The surface this nanobody covers is mostly helical, a patch of hydrophobic side chains bordered by arginine, glutamine and asparagine. It belongs to a DUF3791 domain-containing protein from Bacillota. Every structure here is predicted, and every verdict on binding is computed from those structures rather than measured.

Target sequence: MSEKTQIIFMQARIIRLAAKKWNTDIQKANELLNKYGLLELIEACFETFHTESDQAVFCDLEEILKSKGVDIVAALGE

Starting nanobody: EVQLQASGGGFVQPGGSLRLSCAASGSISSFVLMGWFRQAPGKEREFVSAISLLGGSESYYADSVKGRFTISRDNSKNTVYLQMNSLRAEDTATYYCAPIDDPSGASAYPYWGQGTQVTVSS

A model of the two together, with the target as the first chain:
Amino acid sequence: MSEKTQIIFMQARIIRLAAKKWNTDIQKANELLNKYGLLELIEACFETFHTESDQAVFCDLEEILKSKGVDIVAALGE
Amino acid sequence: EVQLQASGGGFVQPGGSLRLSCAASGSISSFVLMGWFRQAPGKEREFVSAISLLGGSESYYADSVKGRFTISRDNSKNTVYLQMNSLRAEDTATYYCAPIDDPSGASAYPYWGQGTQVTVSS
Repeated sequence: MSEKTQIIFMQARIIRLAAKKWNTDIQKANELLNKYGLLELIEACFETFHTESDQAVFCDLEEILKSKGVDIVAALGE
Repeated sequence: EVQLQASGGGFVQPGGSLRLSCAASGSISSFVLMGWFRQAPGKEREFVSAISLLGGSESYYADSVKGRFTISRDNSKNTVYLQMNSLRAEDTATYYCAPIDDPSGASAYPYWGQGTQVTVSS
């Protein structure tokens, strides 16, 4: 399976995991992740991220959002 | 729990066409990405195509089928389709559909089902 396909699959799994963890729908989770460039980050850092569990990757992404001052609850309410 | 059943396979000559259907037993709106996979005897299952269930409905293809296969969906029928044109002998396989973003669905029962056989032979 190509690296581009593996990246797309990981992005999809992370979107679903985010929707579950944030108790929101996949459209809103996708919009928030995309707004802060986190889907692009998965692609850019795939060599590192593909060696981690999806949960570990998601935790890293949440820490990035926190470091940017993002209030996830408020952002999902938009 | 959603179950997916692939259908529409058959026997065709090289250069022929088939349309596969992936019917869901329940709503697929909670999935991000639906995919088609295929497996020939003695080979590993390989990715064929995927369609995003998010707005925009972006489509993805393996290099070996790009330009020949088209994935689509019909939300009113809860169904994803794979239009296969310009078929070749190497497209011979059992075809399966599954949700890609669900860890249990990518590798586990019940998503893979029996599949549908596509045989391309002169």

Numbering is sequential along each chain, with no antibody scheme. At the start, binder V32 and L33 in CDR1 cover target F9, A12, I15 and I26 between them. CDR2 reaches target I26, Q27 and N30, while two CDR3 aspartates pair with target R16.

The first mutant, L33W+D102W, is predicted to bind less tightly than the starting design. Binder L33 normally rests on target F9 and A12, and binder D102 forms a salt bridge with target R16. With both tryptophans present, no reliable pose emerges. Added bulk or lost charge could be responsible, and this pair cannot separate them.

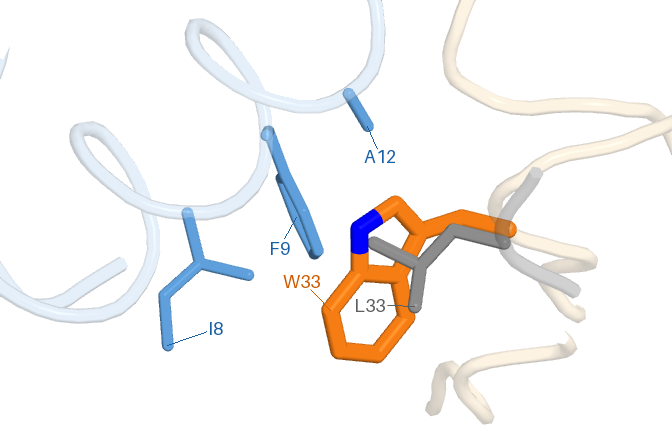
L33W beside target I8, F9 and A12, with the old side chain gray, the new one orange and target residues blue. Here and below, any dashes link polar atoms that lie close in one sampled model; the text goes by what most predictions agree on, which may be fewer bonds.

Scored against the starting design, D101F is judged worse in predicted binding. This CDR3 aspartate touches target A12 and pairs with the positive charge of R16. Phenylalanine cannot form that salt bridge and needs more room, though the mutant's placement is too uncertain to show which matters.

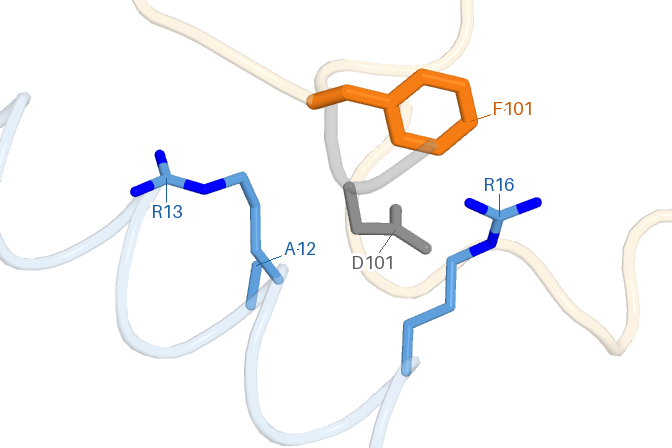
D101F with target A12, R13 and R16.

Versus the starting design, L33Q is expected to bind worse. The leucine's contacts with target F9 and A12 give way to a complex that cannot be modelled with confidence. A polar amide is costly to bury without hydrogen-bond partners, which probably makes it a poor match for these two side chains.

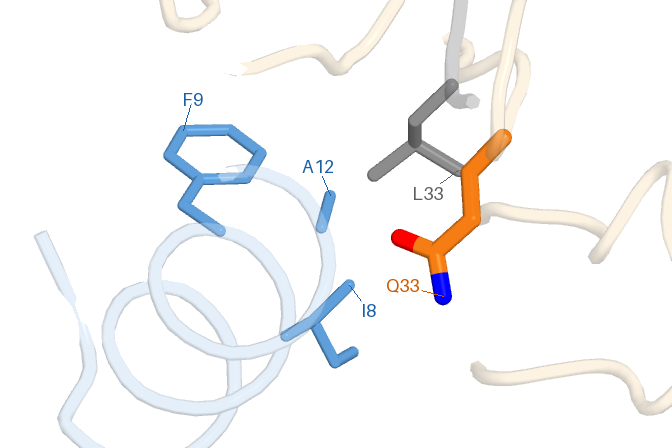
L33Q with target I8, F9 and A12.

The L33F mutant is predicted to bind about as tightly as the start, which remains the best design so far. The ring keeps target A12 but trades F9 for I8, and the pose shifts. Among other changes, binder Y60 gains a hydrogen bond to target Q11, while binder V32 loses target I15 and R16. The gains and losses seem to cancel.

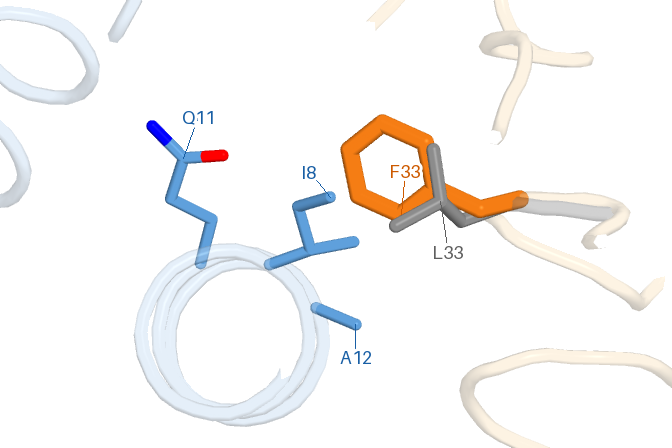
L33F with target I8, Q11 and A12, the old binder laid onto the new pose.

For L33P+G55R, computed binding is far worse. No dependable pose remains in place of the one where L33 meets target F9 and A12 and the backbone of G55, in CDR2, hydrogen-bonds to target Q27. Proline may distort CDR1, or arginine may suit CDR2 badly, but neither is tested alone.

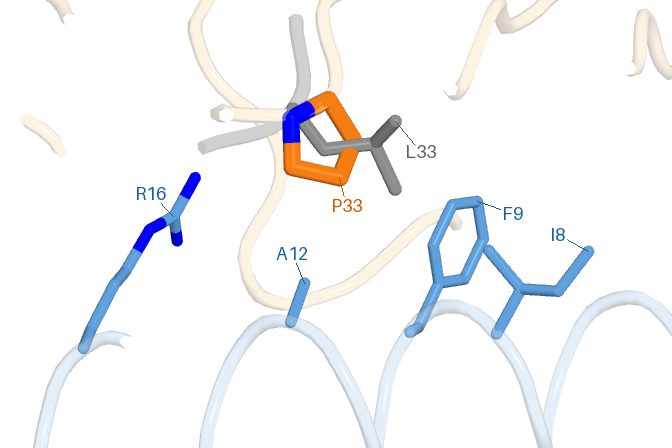
L33P with target I8, F9, A12 and R16.

Versus the start, I100F is predicted to bind about equally well and is not kept. Either side chain at this CDR3 position lies against target F9. Binder L54 picks up target Q27, while target R16 loses its hydrogen bond to the binder's S30 backbone and its packing with D102. An aromatic ring apparently offers no net advantage here.

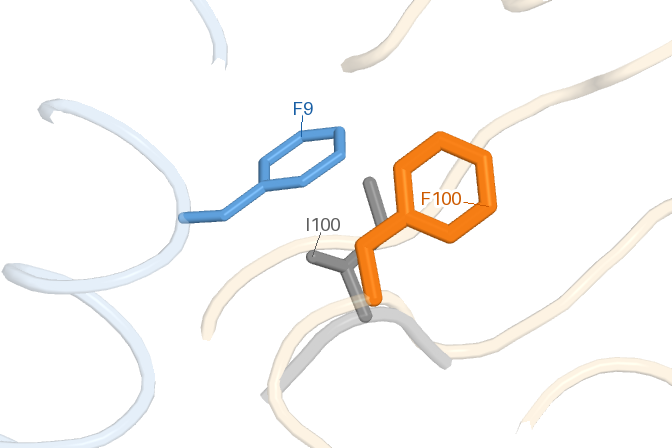
I100F with target F9.

The S30M+L33E mutant is predicted to bind far less tightly than the start, and its docking is unresolved. Binder S30, in CDR1, uses its backbone to bond to target R16, which methionine could in principle also do. Glutamate would put a charge against nonpolar target F9 and A12, so it is the likelier culprit, though that is unproven.

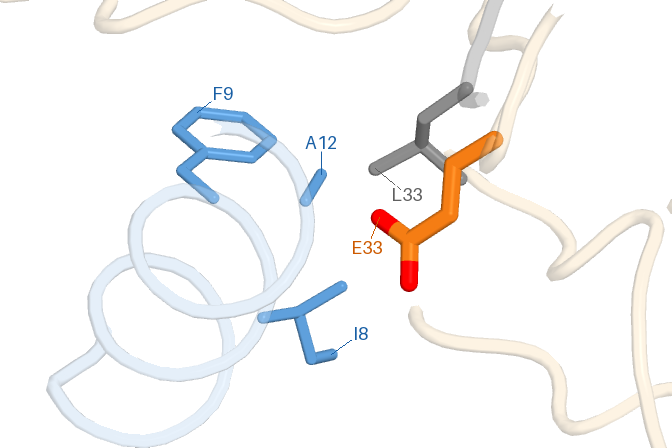
L33E with target I8, F9 and A12.

Against the start, V32T comes out worse in modelled binding. Valine nestles among target A12, I15, R16 and I26, whereas the threonine mutant has no trustworthy placement. The two side chains are nearly the same shape, which suggests that this site dislikes a hydroxyl in place of a methyl.

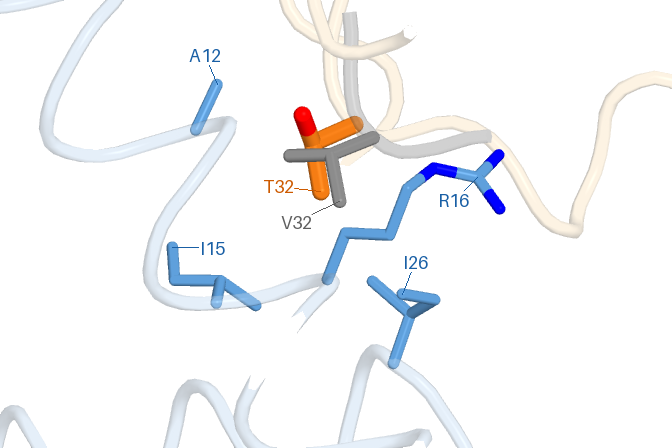
V32T with target A12, I15, R16 and I26.

Versus the start, G55D is predicted to bind better, and it becomes the best design so far. The backbone hydrogen bond to target Q27 persists, and neighboring binder L54 now leans on Q27 too. Meanwhile, target R16 loses its salt bridge to binder D101 and its packing with D102. Aspartate is less flexible than glycine and may steady CDR2, since it adds no target partner of its own.

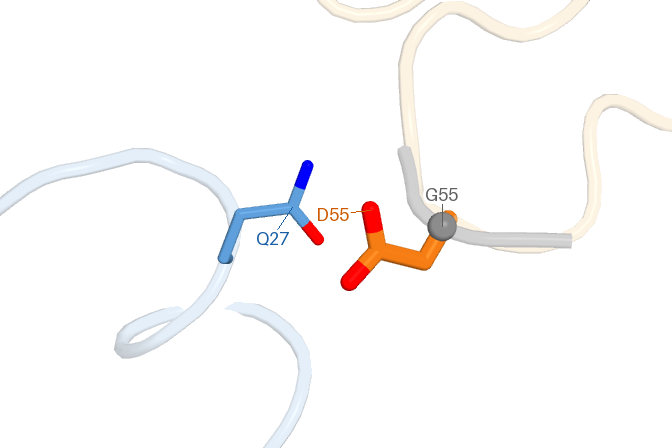
G55D with target Q27.

Added to G55D, L53T+I100P is expected to bind about as tightly, so the pair is not carried forward. Position 53 in CDR2 only grazes the target, at Q27 before and I26 after, and proline takes over isoleucine's contact with target F9. Binder D101 regains its salt bridge to target R16 but stops packing against it.

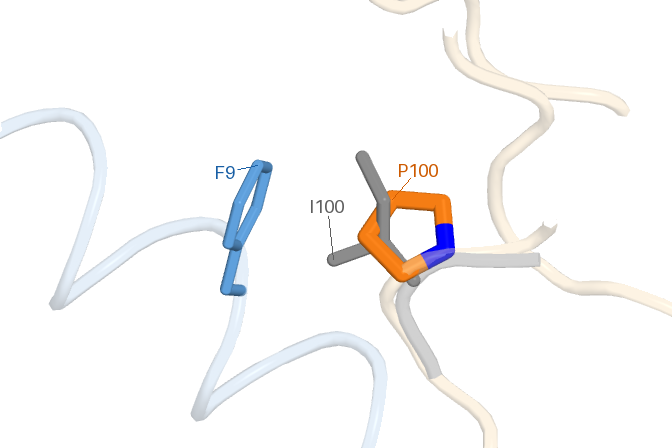
I100P with target F9.

Scored against the G55D design, L33Q is judged far worse in predicted binding. Once again, replacing the leucine over target F9 and A12 leaves no convincing complex. The improvement in CDR2 does not appear to compensate for a polar residue here.

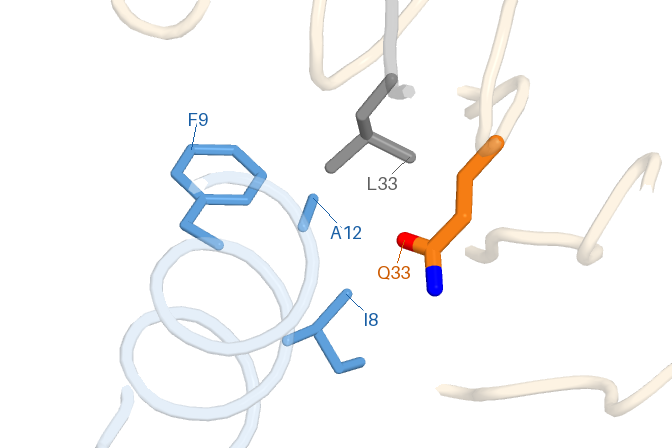
L33Q beside target I8, F9 and A12.

Versus the G55D design, L53T alone is predicted to bind worse. Leucine's faint touch on target Q27 goes, and threonine finds no consistent partner. Binder F31 also loses target R16, and binder D101 loses target R13, so the effect may be indirect, through loop positioning. Since L53T+I100P comes out even, proline seems to offset this cost.

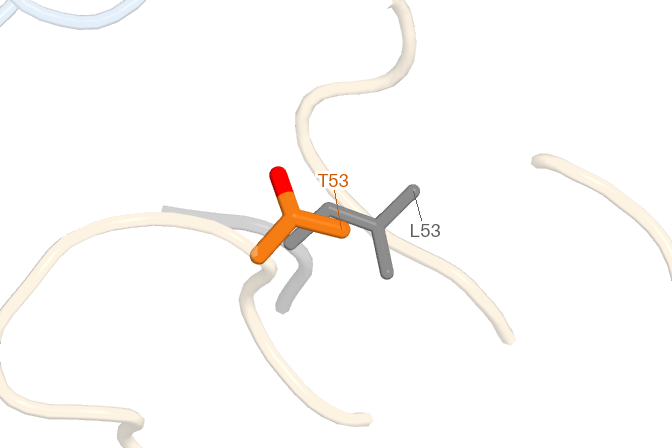
L53T, with no target residue close enough to draw.

The L54M mutant is predicted to bind far less tightly than the best design so far. At this CDR2 position, methionine keeps target I26 and N30 but drops Q27. Binder V32 loses target R16 and binder L33 loses target F9, although the D101 salt bridge returns. Both side chains are hydrophobic, so leucine's branched shape may be what seats the binder.

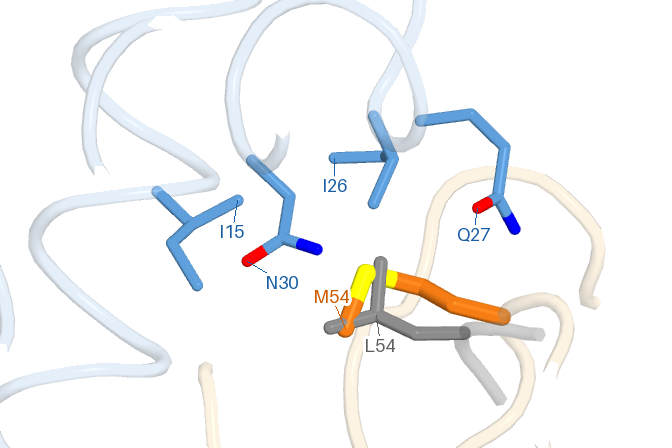
L54M with target I15, I26, Q27 and N30.

For V32H, computed binding is far worse than for the G55D design. Valine's fit among target A12, I15, R16 and I26 is replaced by no well-defined arrangement. Histidine is both larger and more polar, so together with V32T this points to a snug, nonpolar site.

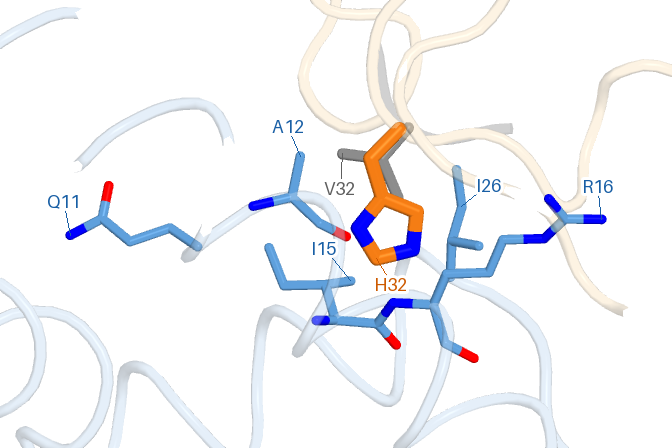
V32H laid onto the earlier design's pose, with target Q11, A12, I15, R16 and I26.

Versus the G55D design, F31H+I100P is predicted to bind better, and both substitutions join the best design so far. Histidine in CDR1 lies against target R16 as phenylalanine does, and proline retains target F9, so the contacts do not explain the gain. Proline may stiffen CDR3 usefully, in line with the L53T comparison, but the credit cannot be divided here.

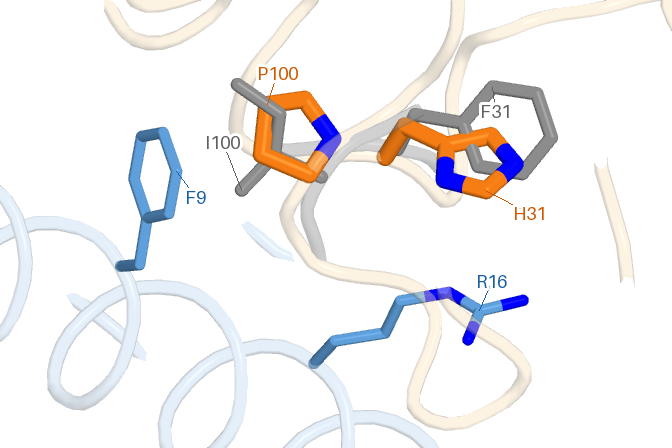
F31H and I100P with target F9 and R16.

The L33F+P100S mutant is expected to bind far less tightly than this new best. Phenylalanine spans target I8, F9 and A12, while serine scarcely reaches the F9 ring that proline rests on. New contacts appear, including a hydrogen bond from binder H31 to target R16, but binder V32 loses R16 and the D55 backbone loses target Q27. Either substitution could contribute.

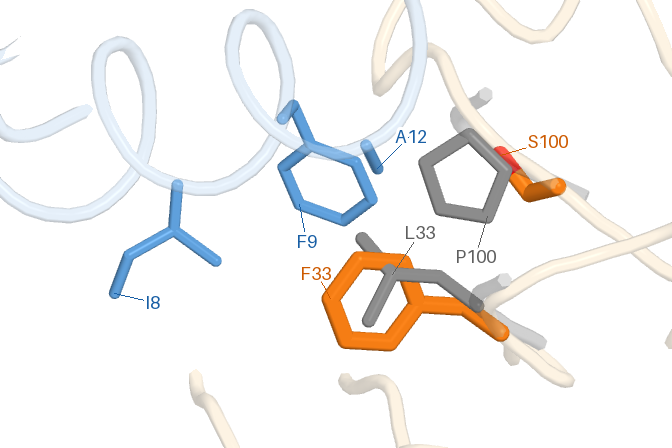
L33F and P100S with target I8, F9 and A12.

Scored against the best design so far, L54N is judged far worse in predicted binding. Leucine covers target I26, Q27 and N30, whereas asparagine merely brushes N30. Binder D55 loses its bond to target Q27, and binder V32 loses target R16. The polar side chain probably cannot supply the packing that holds CDR2 in place.

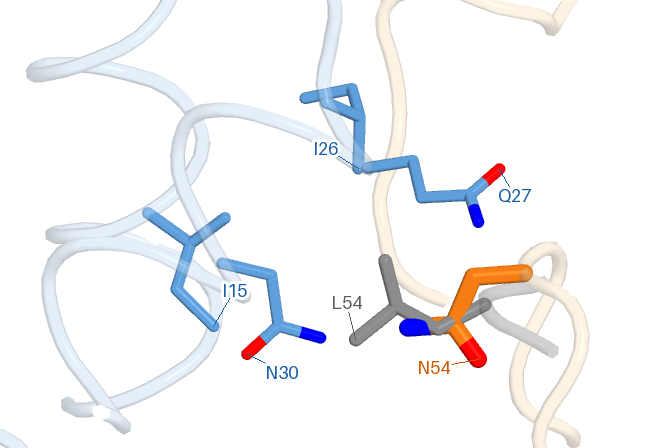
L54N with target I15, I26, Q27 and N30.

Versus the best design so far, L33F alone is predicted to bind far worse. The ring adds target I8 to F9 and A12, and the binder's framework gains contacts. However, binder V32 loses target R16, and binder L54 and D55 both let go of target Q27. The same substitution is neutral in the starting design, so its bulk may cost more once CDR2 sits closely against Q27.

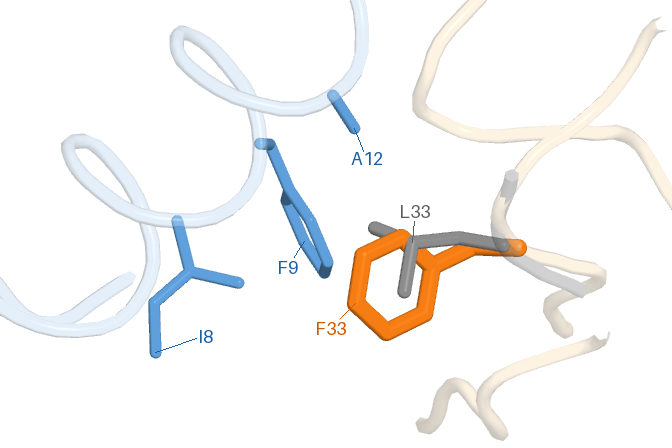
L33F with target I8, F9 and A12.

The best design overall is F31H+G55D+I100P. It has a confidently modelled interface and is predicted to bind far better than the start.

Final sequence: EVQLQASGGGFVQPGGSLRLSCAASGSISSHVLMGWFRQAPGKEREFVSAISLLDGSESYYADSVKGRFTISRDNSKNTVYLQMNSLRAEDTATYYCAPPDDPSGASAYPYWGQGTQVTVSS

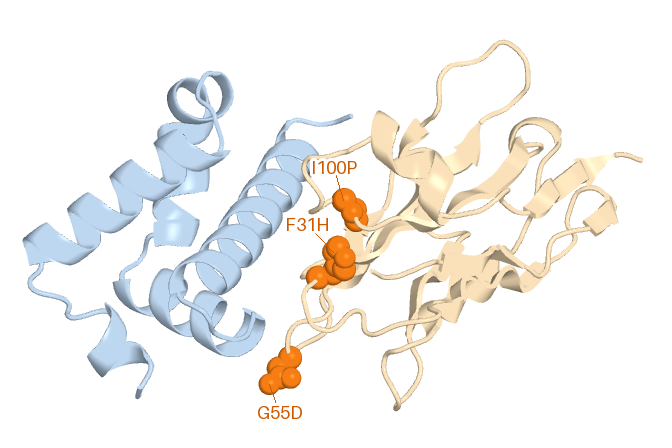
The whole final complex, with the target pale blue, the binder pale orange and the side chains that differ from the start as orange spheres.

For this target, the predictions favor closely fitted aliphatic side chains at three binder positions: valine at 32 against target A12, I15, R16 and I26, leucine at 33 over target F9 and A12, and leucine at 54 across target I26, Q27 and N30. The binder's framework aromatics F37, F47 and Y60 together cover target T5, I8 and F9, though no mutant tests them. Around that core, the predictions favor aspartate at 55, with its backbone bonded to target Q27, and histidine at 31 combined with proline at 100. Binder L53 and D101 also fare better than the single replacements tried.

The things to avoid are polar side chains at 32, 33 and 54, methionine at 54, and extra bulk at 33. New contacts alone are a poor guide, because several mutants gain them and still fall sharply in predicted binding while losing the contacts of binder V32 with target R16 and of CDR2 with target Q27.